Mutational analysis of a minibinder against a biotin carboxyl carrier protein

The target was the biotin carboxyl carrier protein subunit of acetyl-CoA carboxylase from Bacillota, which carries biotin between the enzyme's catalytic sites. The binding site combined strands near the target's N-terminus with strands and loops in its C-terminal half.

Target sequence: MKTYKVTVNDKEYIVKLEEVDANTAVEQPETAAVSANQTSQHAAPVASGNGEVVEAPLQGAILKLFIQPGTEIKMGETVLIIEAMKLENEVVAPRDGVVQEVFVKEGQMVDAEDALYSLV

Starting sequence of the 90-residue minibinder: GSSFKYFFYPNFVLPEEDLVIEIGIGELDGEPVGQIVMIRKGYPNRIRYLPEALKETKEPSPEVREKVFKESIEYLKENFGIDFEEIEDQ

Co-folded model of the target and the binder:
């Protein structure tokens, strides 16, 4: 077990890392965390331009785009890939829905918090 | 695809940042890969990559796992401004 000081936006946290043995049947945290923190409400009409906008998590280039207006997506699906520092960042659907608009194109550079797409 | 199991992560919540970070070894196309999952304000992104530590061996010894973790936190520092500084255990 190792102790780390983690700094985010000038705030410091002390964390301890714990490994889980590969022979242990361990639930993958990513699935649980995504499900636990999302309260989906809402079913706005698709005729409106007022969908929820999903923003880029980091600066990078749009490497692949798997959606277009009208695409039906499910929570947890990869909707596009941003390349940063030669690594592929999969942007994952935050909830079930239908893509309303797509604000980016493959090859386009984006900054963190730039609008990527909207969904209803 | 389950050749490896997810077997380590800091699993911490940064409430003021609304951020959860998970770090470990996952799988892509049947191969072991470094994996990072970040959930910021409810919006998940996932990075799966081939770390230098897994190019020589696919068996994640304790030393290999530590190296993968170090590569992953360097990525977080450079791309997300999240800095991990190892401090002495007591």
């Amino acid at each position: 077990m190792k102790t780390y000081k983690v700094t985010v936006n000038d705030k410091e946290y002390i964390v301890k890392l714990e490994e889980v043995d590969a022979n242990t049947a361990v639930e993958q945290p990513e699935t649980a965390a995504v499900s636990a923190n999302q309260t989906s409400q809402h079913a706005a009409p698709v005729a409106s331009g007022n969908g929820e906008v999903v923003e880029a998590p980091l600066q990078g280039a749009i490497l692949k785009l798997f959606i277009q207006p009208g695409t039906e997506i499910k929570m947890g699906e990869t909707v596009l890939i941003i390349e940063a520092m030669k690594l592929e960042n999969e942007v994952v659907a935050p909830r079930d829905g239908v893509v309303q608009e797509v604000f980016v194109k493959e090859g386009q550079m984006v900054d963190a918090e730039d609008a990527l797409y909207s969904l209803v | 695809g389950s050749s490896f199991k997810y077997f380590f992560y800091p699993n911490f919540v940064l409430p003021e940042e609304d951020l959860v970070i998970e770090i470990g070894i996952g799988e892509l196309d049947g191969e072991p890969v470094g994996q990072i999952v970040m959930i910021r304000k409810g919006y998940p992104n996932r990075i799966r990559y081939l770390p230098e530590a897994l190019k020589e061996t696919k068996e994640p010894s304790p030393e290999v796992r530590e190296k993968v973790f170090k590569e992953s936190i360097e990525y977080l520092k450079e791309n997300f401004g999240i800095d991990f500084e190892e401090i002495e255990d007591q």

All structures and binding outcomes were computed predictions, not measurements.

In the starting model, binder strands 1, 4 and 5 formed backbone hydrogen bonds with the target, and helix 1 added packing and salt bridges. Each candidate was made from, and compared with, the best design up to that point, termed the baseline. Mutations always refer to the binder.

(1) With F7K, affinity for the target was predicted to decrease. In strand 1, binder F7 had formed a backbone hydrogen bond with target V20 and rested against target A22. The candidate could not be placed reliably, so its contacts offered no explanation, although lysine may have suited this nonpolar spot less well than a ring.

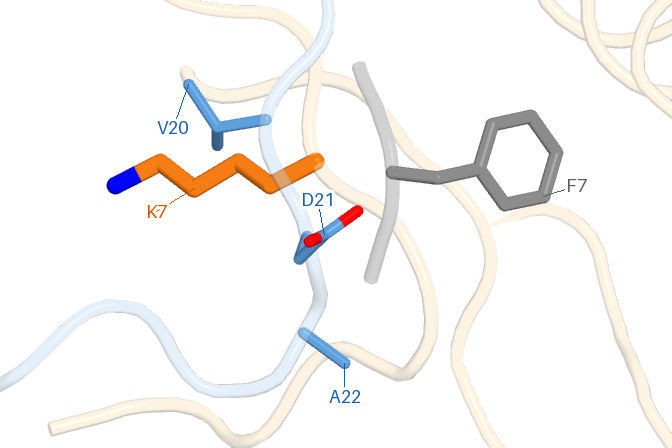
F7K near target V20, D21 and A22, with the old side chain in gray, the new one in orange and target residues in blue. Dashes in these pictures mark polar contacts in a single prediction; some don't hold up in repeat predictions, and the text doesn't count them.

(2) The F7K+L14F change was roughly neutral for predicted binding. Binder K7 only grazed target V20, and the salt bridge from binder R65 to target E19 was among the contacts lost. However, F14 in strand 1 reached target V6, V8 and Y13, whereas leucine had met only Y13. Since F7K alone was unfavorable, this broader packing probably offset its cost. Neither mutation was kept.

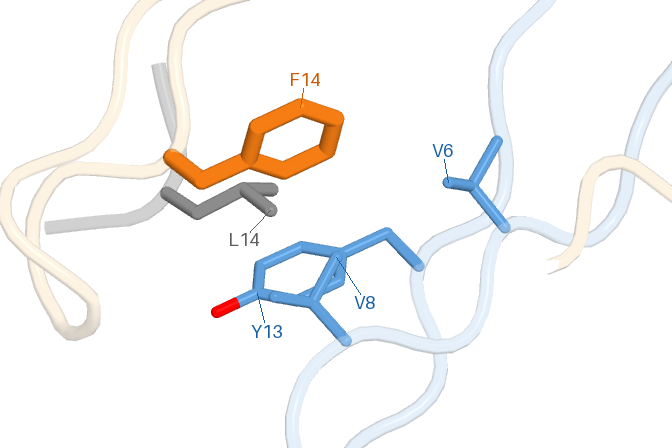
L14F with target V6, V8 and Y13.

(3) P10Y appeared beneficial to modelled binding and entered the baseline. The proline in strand 1 had made no consistent contact, whereas tyrosine lay against target L17 and E19. Strand pairing also shifted: the backbone of binder F7 switched from target V20 to A22, and binder Y9 took over the bond to V20. Added packing and the removal of a residue poorly suited to strands plausibly outweighed the loss of salt bridges to target K11 and E90.

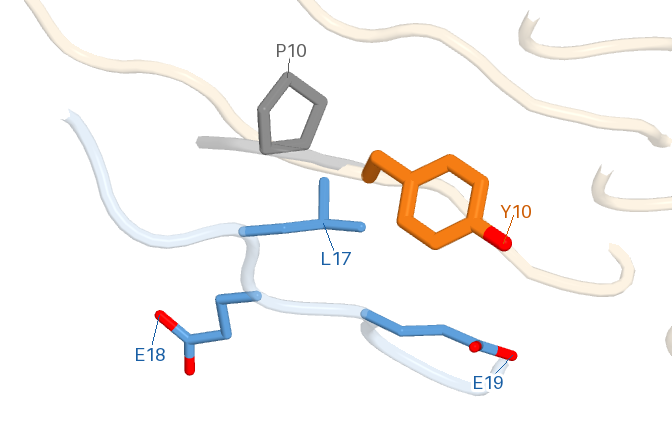
P10Y with target L17, E18 and E19, the old binder superimposed on the new pose.

(4) The computed effect of D83L on binding was unfavorable. In strand 5, leucine retained the aspartate's backbone hydrogen bond with target T7 and added packing against it, while binder I39 lost contact with target A33. The local contacts did not explain the decline, and D83 stayed.

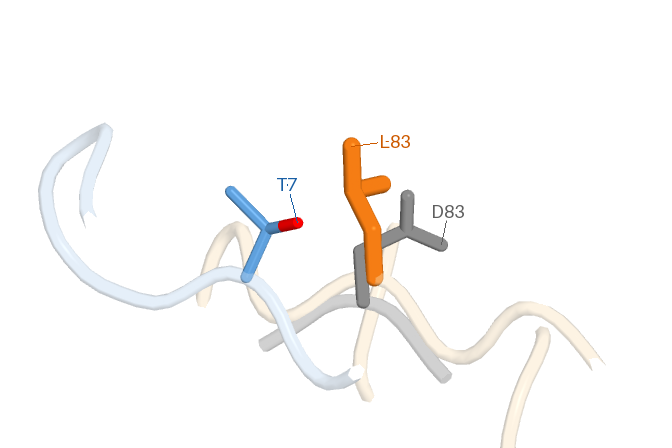
D83L beside target T7.

(5) With Y6F, affinity was expected to fall sharply. Binder Y6 in strand 1 had rested on target P29, and the candidate yielded no dependable binding arrangement. Only a hydroxyl group was removed, which suggested that it mattered, although no hydrogen bond from it to the target had been identified.

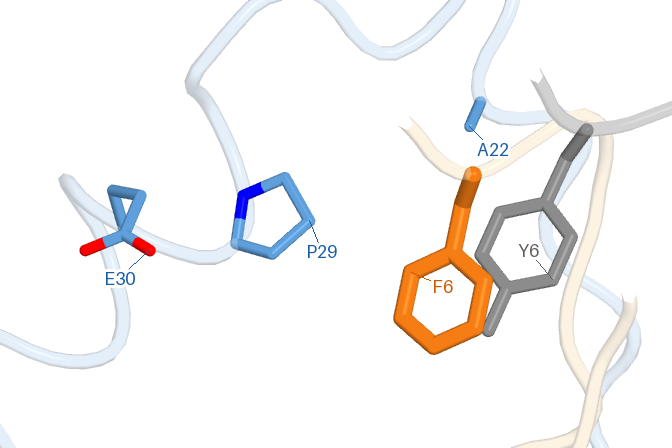
Y6F with target A22, P29 and E30.

(6) The Y10T+Y43K change severely hurt predicted binding. Binder Y10 had covered target L17 and E19, while Y43 in strand 4 had hydrogen-bonded to target E52 and lain against E52, V54 and P94. Lysine could in principle pair with that glutamate, but no reliable complex emerged. Loss of aromatic surface was a plausible cause, though the damage could not be assigned to either mutation alone.

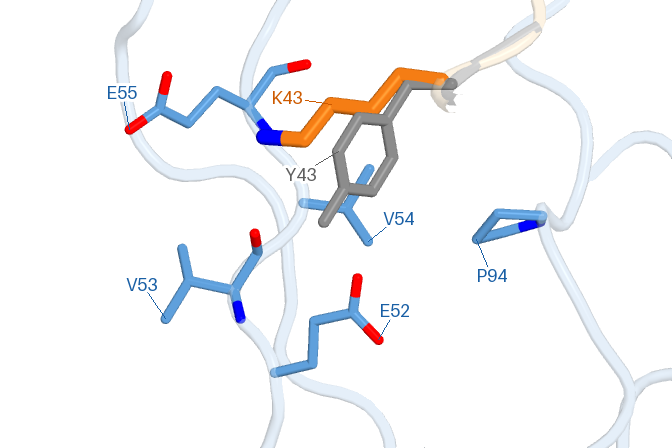
Y43K with target E52, V54 and P94, the variant superimposed on the earlier design's pose.

(7) Y10V+D83E appeared detrimental to modelled binding. Binder V10 still touched target L17 and E19, and E83 kept the backbone bond to target T7. New contacts even formed elsewhere, with target A33 and N89. Valine may have covered its partners less fully than tyrosine, but the contacts gave no clear explanation and the mutations were not separated.

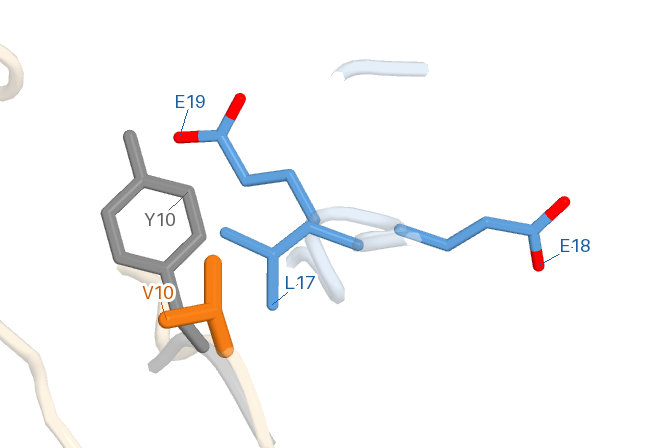
Y10V with target L17, E18 and E19.

(8) For G42Y, the predicted effect on binding was strongly unfavorable. This loop glycine had only brushed target P94, and tyrosine made similarly marginal contact with target E52. Neighboring binder Y43 lost its hydrogen bond and packing with E52, and binder I39 left target A33. The loop may have needed glycine's small size or flexibility to position Y43.

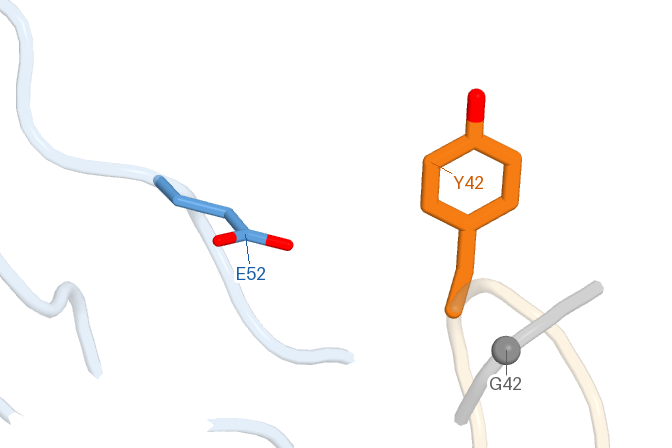
G42Y beside target E52, the old binder superimposed on the new pose.

(9) With E17I+I47H, affinity was predicted to decrease greatly. Binder loop residue E17 had contacted target V8 and Y13 and hydrogen-bonded to N9 and Y13, while I47 in strand 4 had sat against target L87 and N89. The candidate's placement was uncertain. Isoleucine cannot form those side-chain hydrogen bonds, and histidine is a more polar partner for leucine, so either mutation could have been responsible.

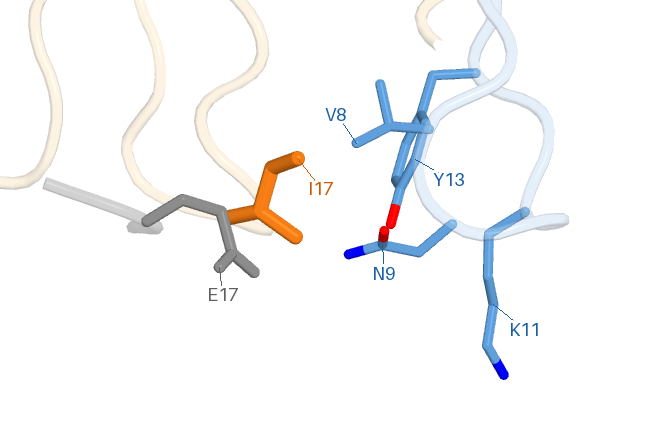
E17I with target V8, N9, K11 and Y13.

(10) The N45V change helped predicted binding and was carried forward with P10Y. In strand 4, asparagine had touched target P57, and valine kept that contact while also reaching target N89. A nonpolar, β-branched side chain probably suited both the strand conformation and the proline ring opposite.

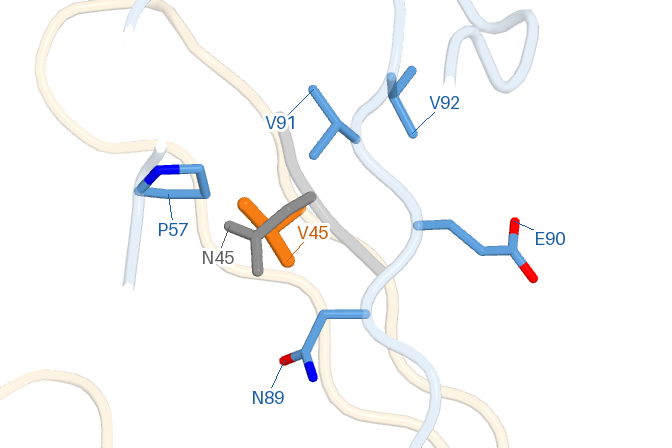
N45V with target P57 and N89 to V92.

(11) Y9E appeared detrimental to computed binding. Glutamate preserved the backbone hydrogen bond between strand 1 and target V20 but lost the tyrosine's packing against that valine. The ring therefore seemed to contribute something that backbone pairing alone could not supply.

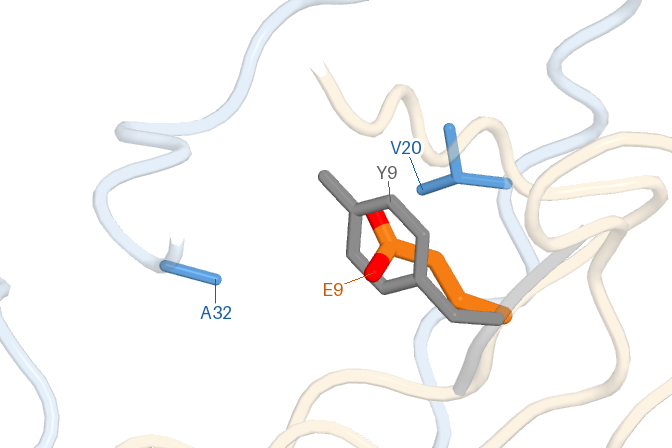
Y9E with target V20 and A32.

(12) The predicted effect of F8Y on binding was favorable, and the mutation joined the baseline. Phenylalanine in strand 1 had contacted target E19, and tyrosine extended this to D21. Binder Y10 also gained contact with target E18, and binder F12 with target V6. A ring of similar size with a polar tip plausibly suited this acidic stretch, although no new hydrogen bond was identified.

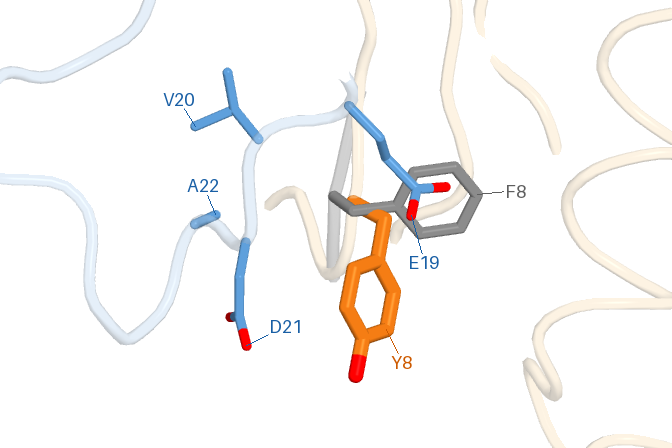
F8Y with target E19, V20, D21 and A22.

(13) With Y9E on the updated baseline, affinity was expected to drop steeply. Binder Y9 now lay against target V20, A22 and P29, besides bonding to the V20 backbone, and glutamate maintained none of these contacts. Binder Y10 gained a hydrogen bond to target E19, while binder R65 lost its packing there. The large penalty was consistent with the tyrosine's broader role in this background.

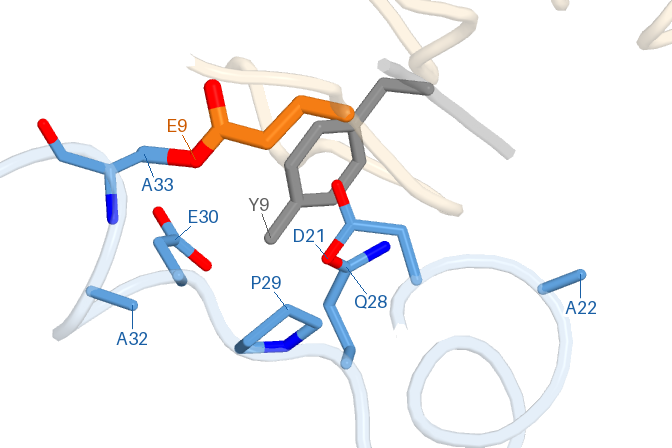
Y9E with target residues including D21, A22, P29 and E30.

(14) The G1S+Y9E change hurt modelled binding. Neither glycine nor serine at the binder's N-terminus engaged the target consistently. Binder E9 kept the backbone bond to target V20 but lacked the tyrosine's packing, and binder Y8 and R65 lost packing against target D21 and E19, respectively. Given its effect alone, Y9E was the likelier cause.

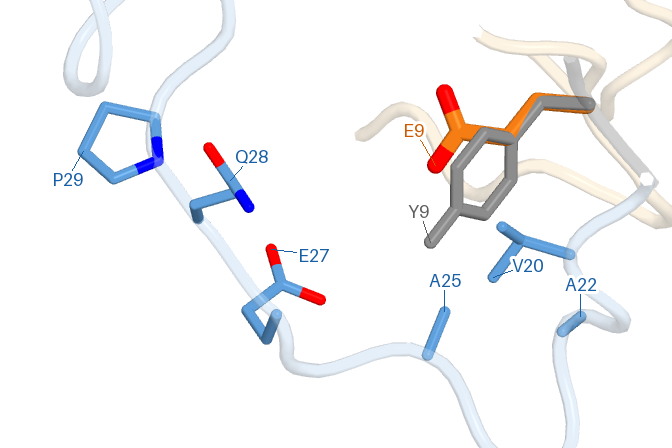
Y9E with target residues including V20, A22, A25 and P29.

(15) V20Y+N79S appeared beneficial to predicted binding, and both mutations were kept. Binder V20 in strand 2 had lacked a consistent partner, and tyrosine only skimmed target P29. In helix 1, N79 had packed against target L58 and M85, whereas serine touched these and A84 lightly. Binder Y75 gained packing with target M85, while binder I87 lost contact with target I14. The smaller serine may have made room for Y75, but neither mutation was tested alone.

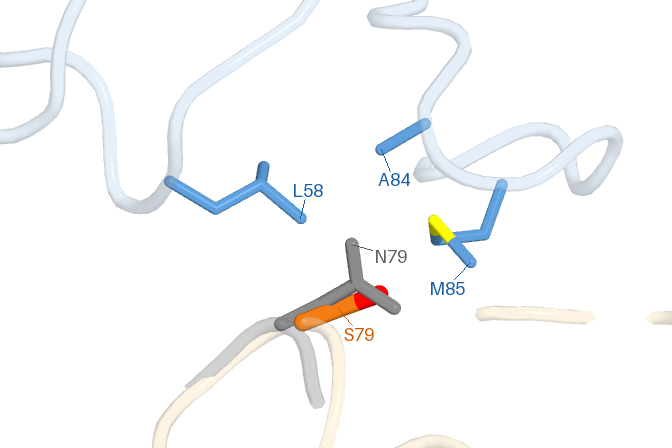
N79S with target L58, A84 and M85.

(16) For the reversion Y10P, the computed effect on binding was unfavorable. Proline retained contact with target L17 and E18 but not E19. Strand 1 slipped in register, so that binder Y6 and Y8 bonded to the backbone of target A22 and V20 and gave up their packing on P29 and E19, respectively. As in candidate 3, position 10 seemed to influence the alignment of the whole strand.

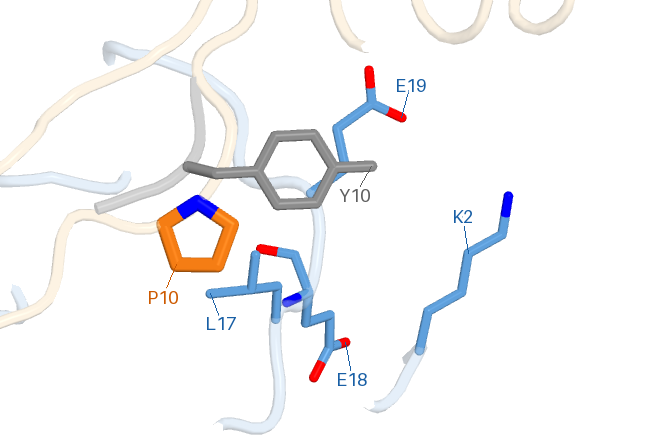
Y10P with target K2, L17, E18 and E19.

(17) With E17Q, affinity was predicted to stay about the same, and the baseline was unchanged. Glutamine reproduced the packing on target V8 and Y13 and the hydrogen bonds to N9 and Y13, while binder E16 gained a bond to Y13. This loop position apparently relied more on shape and hydrogen bonding than on charge.

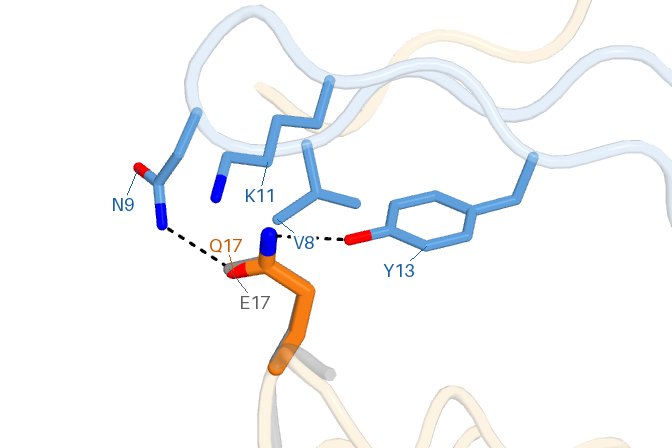
E17Q with target V8, N9, K11 and Y13.

(18) The Y75L change greatly hurt predicted binding. From helix 1, tyrosine had hydrogen-bonded to target N89 and the A84 backbone while lying against M85, L87 and N89. Leucine kept only the L87 contact, and binder I47 lost its own contact with that residue. Both the ring's reach and its hydroxyl probably mattered, and a new bond from binder Y43 to the target V53 backbone did not compensate.

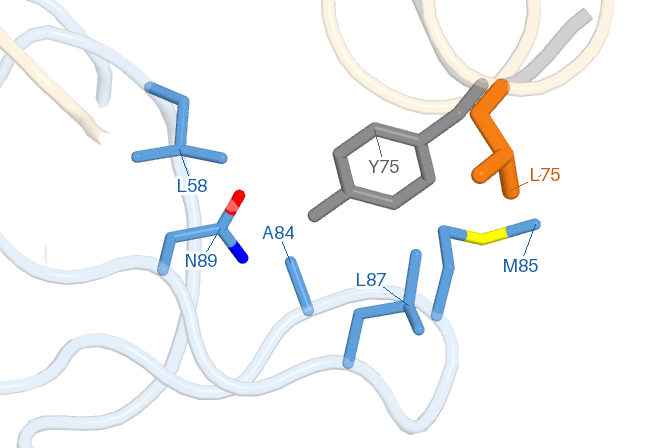
Y75L with target L58, A84, M85, L87 and N89.

(19) Y8W appeared detrimental to modelled binding. Tryptophan kept the packing on target E19 and added a hydrogen bond to it, but no longer contacted D21. Binder Y9, R65 and I82 lost packing on target A22, E19 and V8, respectively. The bulkier ring may have disturbed the fit of strand 1, outweighing gains that included a backbone bond to target E18 and a salt bridge to E30.

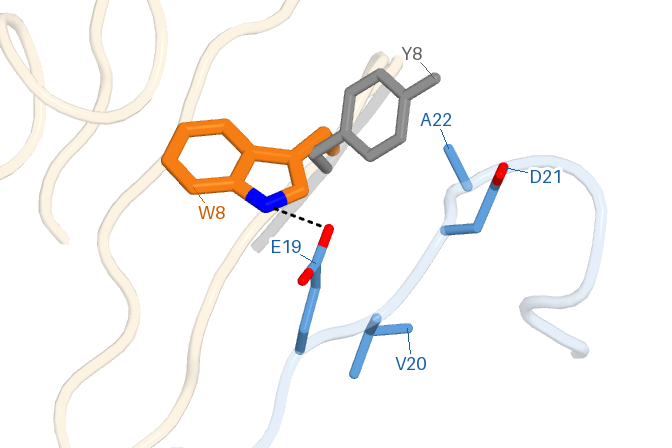
Y8W with target E19, V20, D21 and A22.

The best design overall was candidate 15, which carried F8Y+P10Y+V20Y+N45V+N79S. Its predicted binding was far better than that of the starting design, and its interface was modelled with confidence.

Final sequence: GSSFKYFYYYNFVLPEEDLYIEIGIGELDGEPVGQIVMIRKGYPVRIRYLPEALKETKEPSPEVREKVFKESIEYLKESFGIDFEEIEDQ

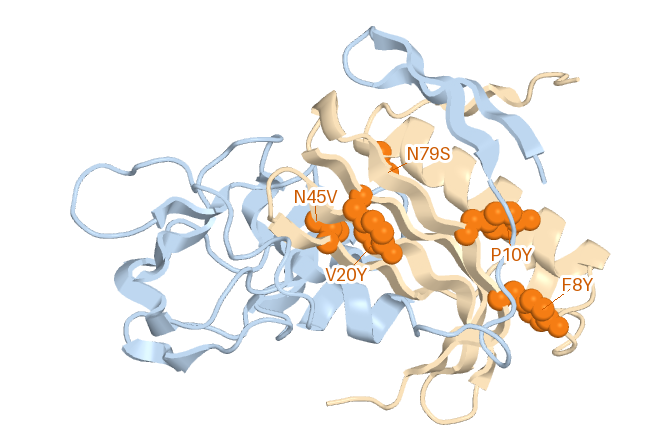
The final complex, with the target in pale blue, the binder in pale orange and side chains that differ from the start as orange spheres.

Taken together, the predictions favored a binder that paired backbones with the target through strand 1 (target V20 and A22), strand 4 (E90 and V92) and strand 5 (T3, K5 and T7). In strand 1, tyrosine was preferred at binder positions 6, 8, 9 and 10, facing the mixed acidic and nonpolar surface formed by target L17 to A22 and P29. Phenylalanine at position 14 looked useful but was examined only alongside F7K. At position 17, either glutamate or glutamine supplied hydrogen bonds to target N9 and Y13.

Against the target's C-terminal half, the models favored tyrosine at binder position 75 for combined packing and hydrogen bonding, valine at 45 against target P57 and N89, and glycine at 42 beside the Y43 contact with target E52. Support for binder Y20, Y43, I47 and S79 came only from paired mutations. The predictions argued against charged replacements for the rings at 7 and 9, phenylalanine at 6, tryptophan at 8, proline at 10, a bulky ring at 42, and leucine at 75 or 83.